Thioredoxin is a small redox protein that reduces disulfide bonds in other proteins. The site considered here combines several helical surfaces, some rich in alanine, with neighbouring strands and loops and the target's C-terminal end.

Target sequence: MATRDISADAFNDLIHDNDIVLVDFWASWCGPCRQFGPVFEASSEANPDVVHAKVDTEAEQALASAANVRSIPTLMVFKQGQLVFNQAGALPPASLADLLQQVRDLDVEAALREQEV

Starting design, a 94-residue minibinder: MLRVLEVVRRLSRRRLLILRMVRERFRGSDRVRIYVWIELVNERPGVVLAFFLGIFEDFDDLDREFRRHRRRFGRYFDRVRRIVRRVFDEILRQ

Predicted structure:
Amino acid sequence: MATRDISADAFNDLIHDNDIVLVDFWASWCGPCRQFGPVFEASSEANPDVVHAKVDTEAEQALASAANVRSIPTLMVFKQGQLVFNQAGALPPASLADLLQQVRDLDVEAALREQEV
Amino acid sequence: MLRVLEVVRRLSRRRLLILRMVRERFRGSDRVRIYVWIELVNERPGVVLAFFLGIFEDFDDLDREFRRHRRRFGRYFDRVRRIVRRVFDEILRQ
């Protein structure tokens, strides 16, 4: 329901244990991050079946570096353990809602089969 | 202190591997933690498959987790495994 602040140690379990996980990489000094926060929070209340996680890039610098987060906010979406969306910049509410619908409709297994040679 | 190694390797005409490891060392501790991020890029039609493999302190634990993902790599599995071993050995060097 509400957003969750997560650490790098909890990151992998969260992604594996949940069907859809949205991750907002942010920092307190980041103005656009503060503007996106309410949008992300509202999404968490509208989509209680979707995990909304926040990663403080100041506290989790190694994870942010591993994920190649170069600017904040950055939104990542994982479905069934697979990264399916990665974009820097805040999304408007309608765009976030549209993204979530696309993710719900995504067949990850079919997409993975199409890449096999 | 963070150390970052990223390698980009062509696996085939269409397929690139991007492997990123980050070494984290805490002040007052001899522990190191290696964050491992893997991307398989299909340049035609430009699809990226990426995942965070995990955080590891030794190669045996990394290798065990890597092997659980064998199907993602298909015929590239052994080659990618060798690259992962080499990059892991390198990121541990001072």

All structures and outcomes described here are computed predictions, and none comes from an experiment. Each step makes its mutations in the running best binder, which at first is the starting design.

## Step 1: D63E

Problem: Binder Asp63, in helix 1, has no steady contact with the target. What does lengthening it with D63E do?

Solution: The modelled interaction stays about the same. Glu63 also makes no lasting contact, so keeping the charge away from the interface probably changes little. The mutation is not kept.

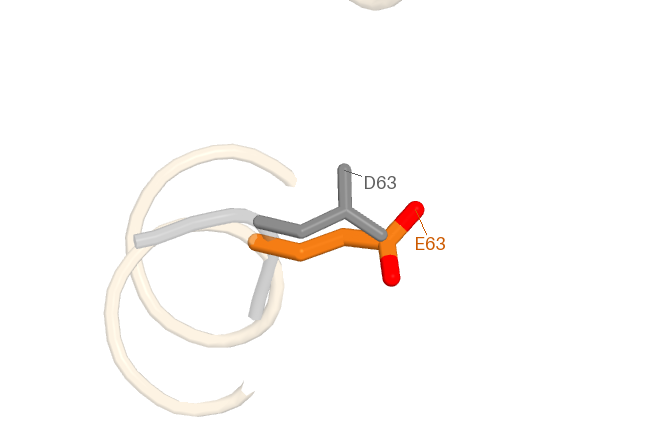
D63E, with the old side chain gray and the new one orange; target residues, blue in close-ups, are too distant to appear here. Each close-up shows one of several predicted models, with close polar atoms joined by dashes; only those that persist from model to model count as bonds in the text.

## Step 2: L2E

Problem: Binder Leu2, in strand 1, rests against target Gln61 and Ala62. How does L2E fare?

Solution: It weakens the modelled interaction and is dropped. Glu2 only grazes target Gln61, Ala62 and Ser65, suggesting that a carboxylate covers this helical surface less well than a nonpolar side chain.

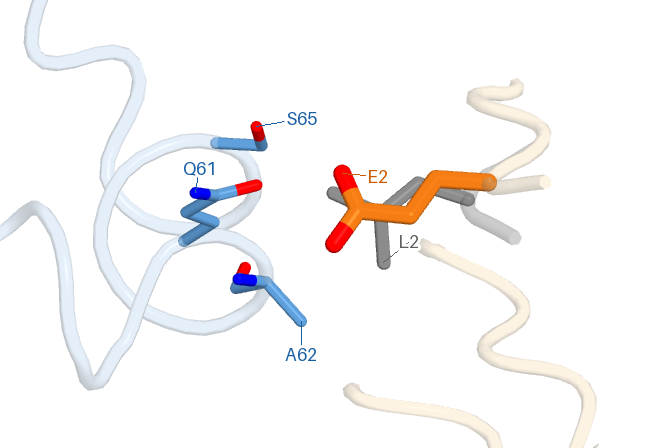
L2E beside target Gln61, Ala62 and Ser65.

## Step 3: R20K

Problem: Binder Arg20, in strand 2, hydrogen-bonds to the backbone of target Ala66 and lies against Ala66 and Asn68. What follows from R20K, which keeps the charge?

Solution: The modelled interaction gets much weaker, so Arg20 stays. Lys20 hydrogen-bonds to target Asn68 and the Ser65 backbone but loses the packing. Arginine's broad, flat guanidinium group probably offers a fit that charge alone cannot.

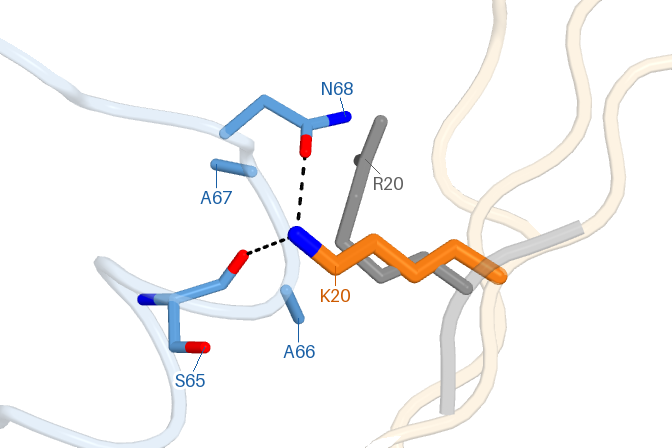
R20K with target Ser65, Ala66, Ala67 and Asn68.

## Step 4: I55Y

Problem: Binder Ile55, in strand 4, sits against target Ala8. What happens with I55Y?

Solution: The result is a weaker modelled interaction, and Ile55 is retained. Tyr55 touches and hydrogen-bonds to target Asp9 but leaves Ala8, while binder Tyr35 loses target Leu63. The polar contact apparently fails to repay the lost nonpolar packing.

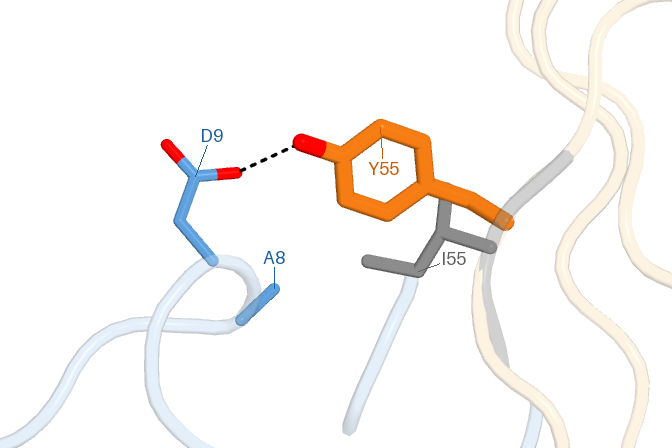
I55Y near target Ala8 and Asp9.

## Step 5: R20P + L49M

Problem: Binder Arg20 contacts target Ala66 and Asn68, and Leu49, in binder strand 4, meets target Leu112 and Gln115. What does R20P + L49M do?

Solution: The modelled interaction weakens sharply, and both mutations are discarded. Pro20, unable to donate a hydrogen bond, just brushes target Ala66. Met49 lies against target Gln82, Ala111 and Leu112. Step 3 makes the loss of arginine a plausible cause, but the two effects are not separated.

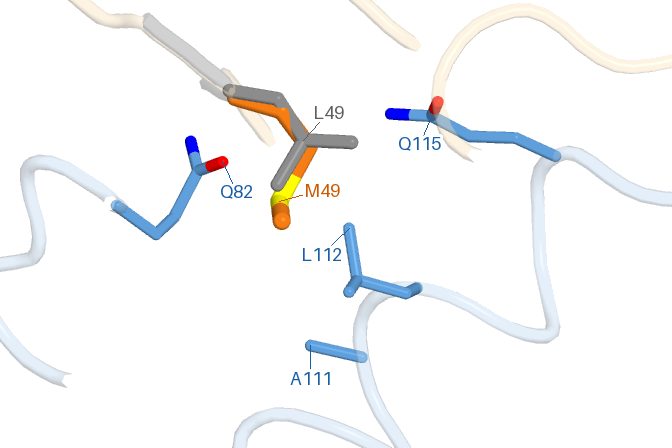
L49M among target Gln82, Ala111, Leu112 and Gln115.

## Step 6: R15A + R20Y

Problem: In binder strand 2, Arg15 and Arg20 hydrogen-bond to the backbones of target Gln115 and Ala66, respectively. How does R15A + R20Y compare?

Solution: This pair makes the modelled interaction far weaker and is rejected. Ala15 has no steady partner, while Tyr20 touches and hydrogen-bonds to target Asn68. A salt bridge appears between binder Arg71 and target Glu109, but the lost bonds to the target backbone may outweigh it. Either mutation could contribute.

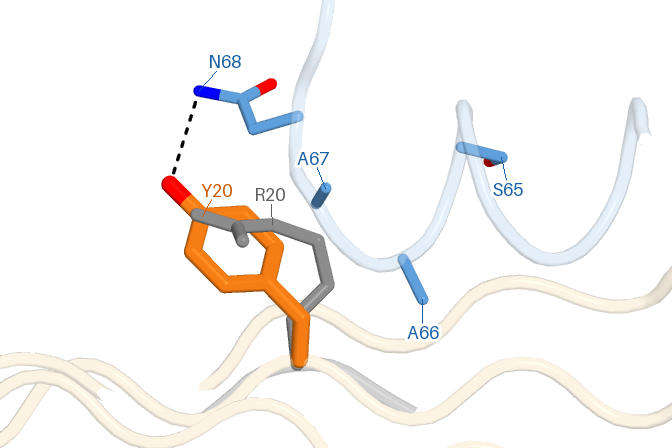
R20Y with target Ser65, Ala66, Ala67 and Asn68.

## Step 7: L53R

Problem: Binder Leu53, in strand 4, hydrogen-bonds through its backbone to target Asn12. What is the effect of L53R?

Solution: A much weaker modelled interaction leaves Leu53 in place. Arg53 lies against target Phe11, Asn12 and Ile15, but the hydrogen bond is gone, as is the backbone pairing of binder Ala50 with target Leu83. Placing a charge on this largely nonpolar patch is probably costly and may shift the strand.

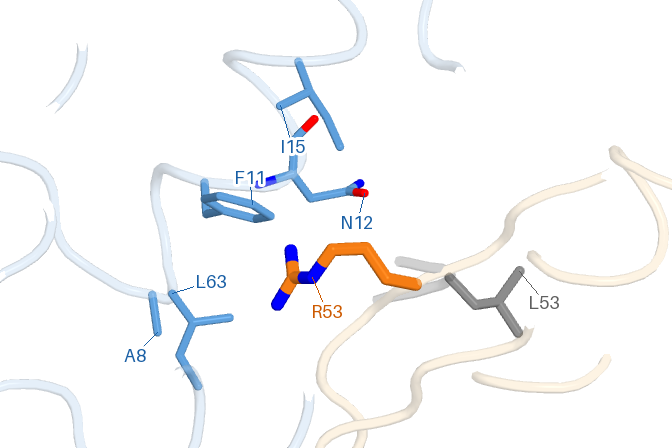
L53R near target Ala8, Phe11, Asn12, Ile15 and Leu63.

## Step 8: R20E

Problem: Binder Arg20 reaches target Ala66 and Asn68, where a helix gives way to a loop. What does reversing its charge with R20E do?

Solution: The modelled interaction becomes far weaker, and the mutation is dropped. No reliable placement emerges, so new contacts cannot be assigned. A possible reason is that glutamate is shorter and its carboxylate cannot donate a hydrogen bond to a backbone carbonyl.

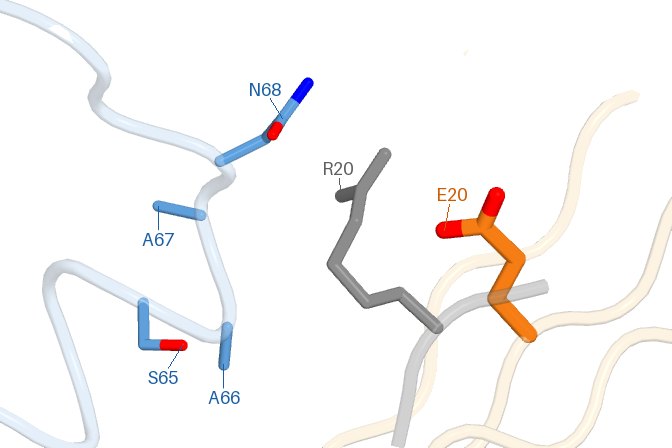
R20E with target Ser65, Ala66, Ala67 and Asn68.

## Step 9: I55N

Problem: Binder Ile55 covers target Ala8. How does the polar replacement I55N fare?

Solution: It gives a weaker modelled interaction and is not kept. Asn55 makes only glancing contact with target Asp9, and binder Arg72 loses its hydrogen bond to target Gln82. Like tyrosine, asparagine gives up Ala8, which suggests that this methyl group suits an aliphatic partner.

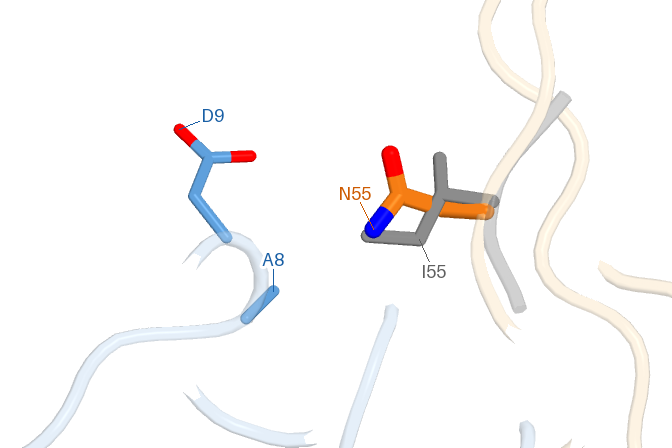
I55N beside target Ala8 and Asp9.

## Step 10: E24Q + L53V

Problem: Binder Glu24, in strand 2, leans on target Ala62, and the backbone of binder Leu53 bonds to target Asn12. What comes of E24Q + L53V?

Solution: There is little change in the modelled interaction, and the running best stands. Gln24 scarcely reaches target Ala62, while Val53 rests on target Phe11 and Asn12. Binder Phe51 gains target Phe78, perhaps offsetting the losses. The backbone bonds lost in step 7 disappear here too, so their loss alone seems not to explain that result.

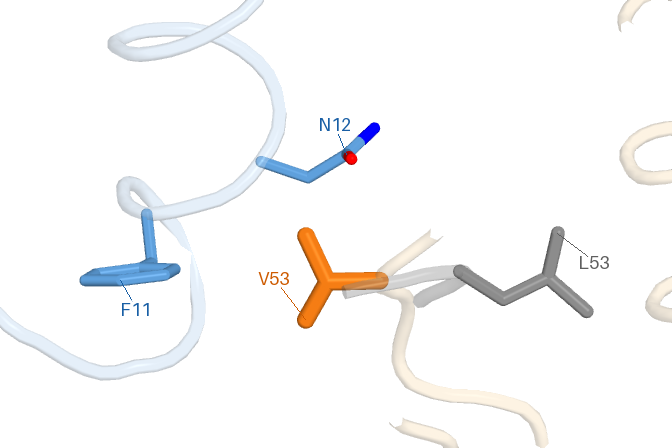
L53V next to target Phe11 and Asn12.

## Step 11: P45T + A50S

Problem: Binder Pro45, in a loop, has no steady target contact. Binder Ala50, in strand 4, touches target Leu83 and hydrogen-bonds through its backbone to Gln82 and the Leu83 backbone. What does P45T + A50S do?

Solution: The modelled interaction gets stronger, and this design becomes the running best. Thr45 makes no lasting contact, and Ser50 keeps alanine's contacts. Binder Arg20 moves its hydrogen bond from the backbone of target Ala66 to that of Ser65, and nears the like-charged target Arg70. These contacts do not explain the gain, and neither mutation can be credited alone.

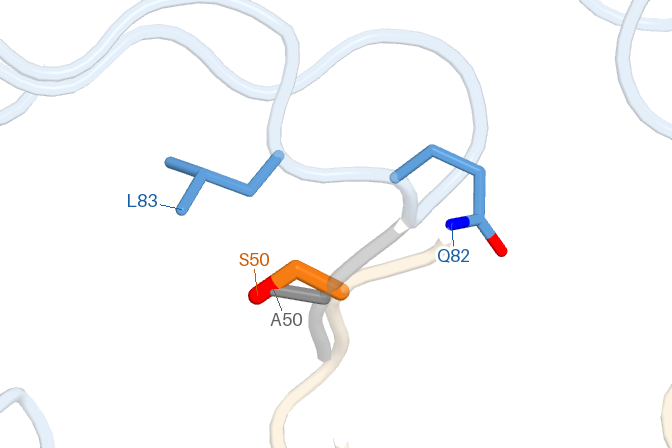
A50S beside target Gln82 and Leu83.

## Step 12: R44N

Problem: Binder Arg44 lies in a loop with no steady target partner. What happens when R44N removes its charge?

Solution: The modelled interaction is essentially unchanged, so Arg44 stays. Asn44 likewise has no partner, which probably explains the tolerance, although the backbone of binder Leu53 regains a hydrogen bond to target Asn12.

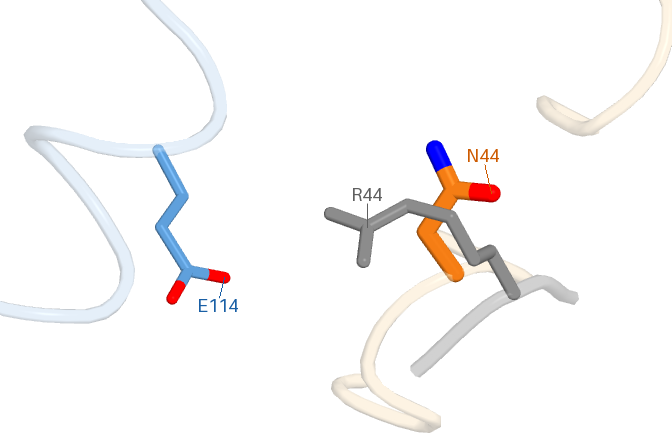
R44N with target Glu114.

## Step 13: R33E + Y35F

Problem: In binder strand 3, Arg33 forms a salt bridge with target Asp9, and Tyr35 nestles among target Ala8, Ala62, Leu63 and Ala66. What follows from R33E + Y35F?

Solution: Together they greatly weaken the modelled interaction and are discarded. Glu33 puts a negative charge near target Asp9, while Phe35 keeps the ring's contacts except Ala66. Turning attraction into repulsion is the likelier cause, though the missing hydroxyl is not tested separately.

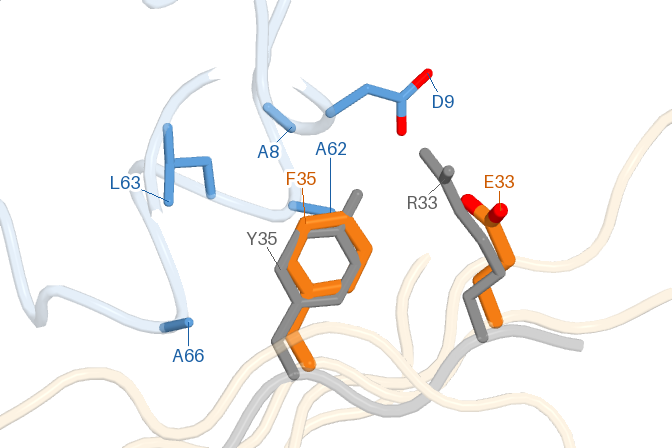
R33E + Y35F with target Ala8, Asp9, Ala62, Leu63 and Ala66.

## Step 14: R44H + V48R

Problem: Neither binder Arg44, in its loop, nor binder Val48, in strand 4, steadily touches the target. How does R44H + V48R fare?

Solution: The modelled interaction holds about level, and neither mutation is kept. His44 has no stable contact and Arg48 only skims target Gln82, so both seem peripheral.

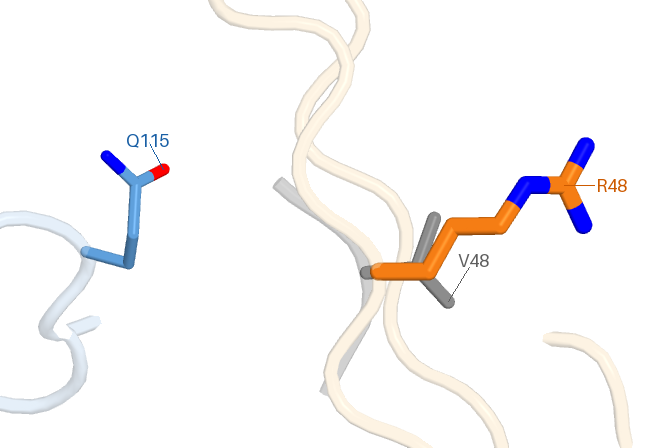
V48R with target Gln115.

## Step 15: V47Q

Problem: Binder Val47, in strand 4, rests against target Gln115. What does V47Q do?

Solution: It makes little difference to the modelled interaction and is not carried forward. Gln47 meets target Ala111 instead. The backbones of binder Phe52 and Leu53 gain hydrogen bonds to target His16 and Asn12, while that of binder Ser50 loses target Gln82. These exchanges may roughly cancel.

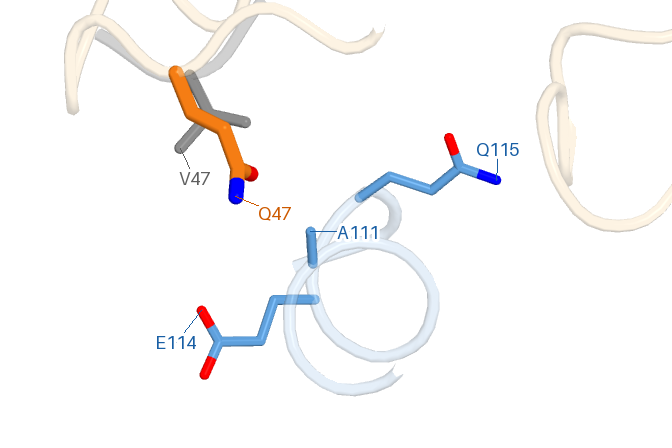
V47Q near target Ala111, Glu114 and Gln115.

## Step 16: V47F

Problem: Binder Val47 still touches target Gln115. What does the aromatic replacement V47F do?

Solution: A stronger modelled interaction makes this the running best. Phe47 keeps target Gln115 and also reaches Leu112, and binder Thr45 gains a hydrogen bond to Gln115, although binder Leu49 loses contact with it. The ring probably covers nonpolar surface on this helix better than short valine or polar glutamine.

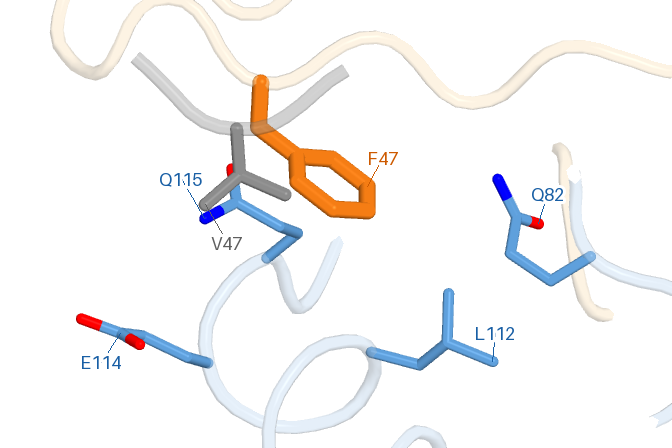
V47F among target Gln82, Leu112, Glu114 and Gln115.

## Step 17: F52P

Problem: Binder Phe52, in strand 4, lies against target Phe11, Asn12 and Leu63, and its backbone hydrogen-bonds to Asn12. What is the effect of F52P?

Solution: The modelled interaction remains about as strong, and Phe52 is retained. Pro52 contacts target Phe11, Ile15 and Phe78, and its backbone bonds to His16. Proline apparently finds enough alternative nonpolar packing to replace the aromatic ring.

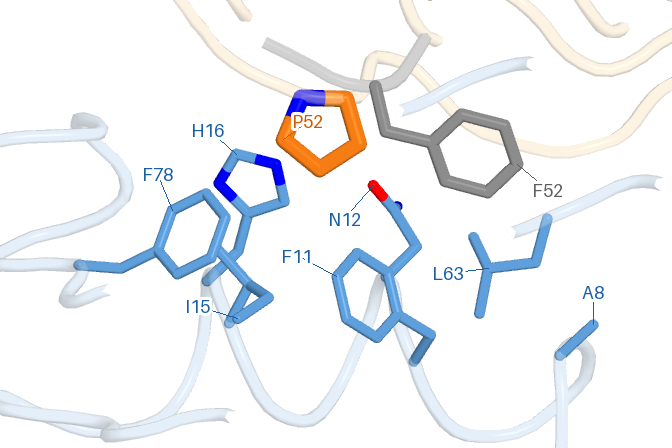
F52P with target residues including Phe11, Asn12, Ile15, His16, Leu63 and Phe78.

## Step 18: D89F

Problem: Binder Asp89, in helix 2, makes no steady target contact. What comes of D89F?

Solution: No appreciable change appears in the modelled interaction, and the mutation is dropped. Phe89 is also away from the target, so its ring presumably has nothing there to cover.

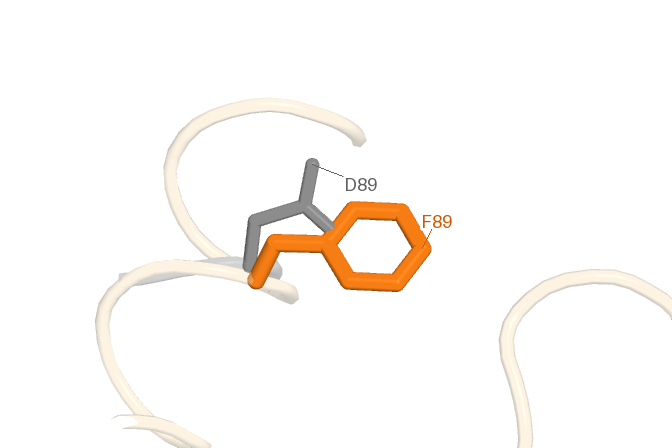
D89F, with no target residue close enough to be drawn.

## The final design

The best design overall carries P45T + A50S + V47F, and its modelled interaction is much stronger than the starting design's, with a confidently predicted interface.

Final sequence: MLRVLEVVRRLSRRRLLILRMVRERFRGSDRVRIYVWIELVNERTGFVLSFFLGIFEDFDDLDREFRRHRRRFGRYFDRVRRIVRRVFDEILRQ

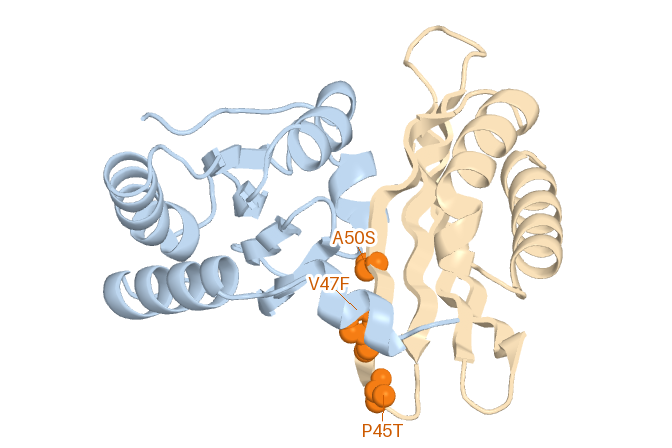
The final complex, with the target pale blue, the binder pale orange and the side chains changed by P45T + A50S + V47F as orange spheres.

The predictions favor a binder whose strands lay nonpolar side chains across the target's helices: Leu2 on target Gln61 and Ala62, Ile55 on target Ala8, and an aromatic Phe47 on target Leu112 and Gln115. Binder Val22, Tyr35 and Trp37 cover the alanine-rich surface, though none is tested alone. Binder position 52 accepts phenylalanine or proline against target Phe11, and binder Thr45 and Ser50 are favored as a pair.

Among polar contacts, the predictions favor arginine at binder position 20, bonded to the target backbone at Ser65 or Ala66, where even lysine falls far short. They probably also favor a positive charge at binder position 33, opposite target Asp9. They argue against glutamate at binder positions 2 and probably 33, tyrosine or asparagine at 55, and arginine at 53, while the mutations tried at the peripheral positions 44, 48, 63 and 89 offer little.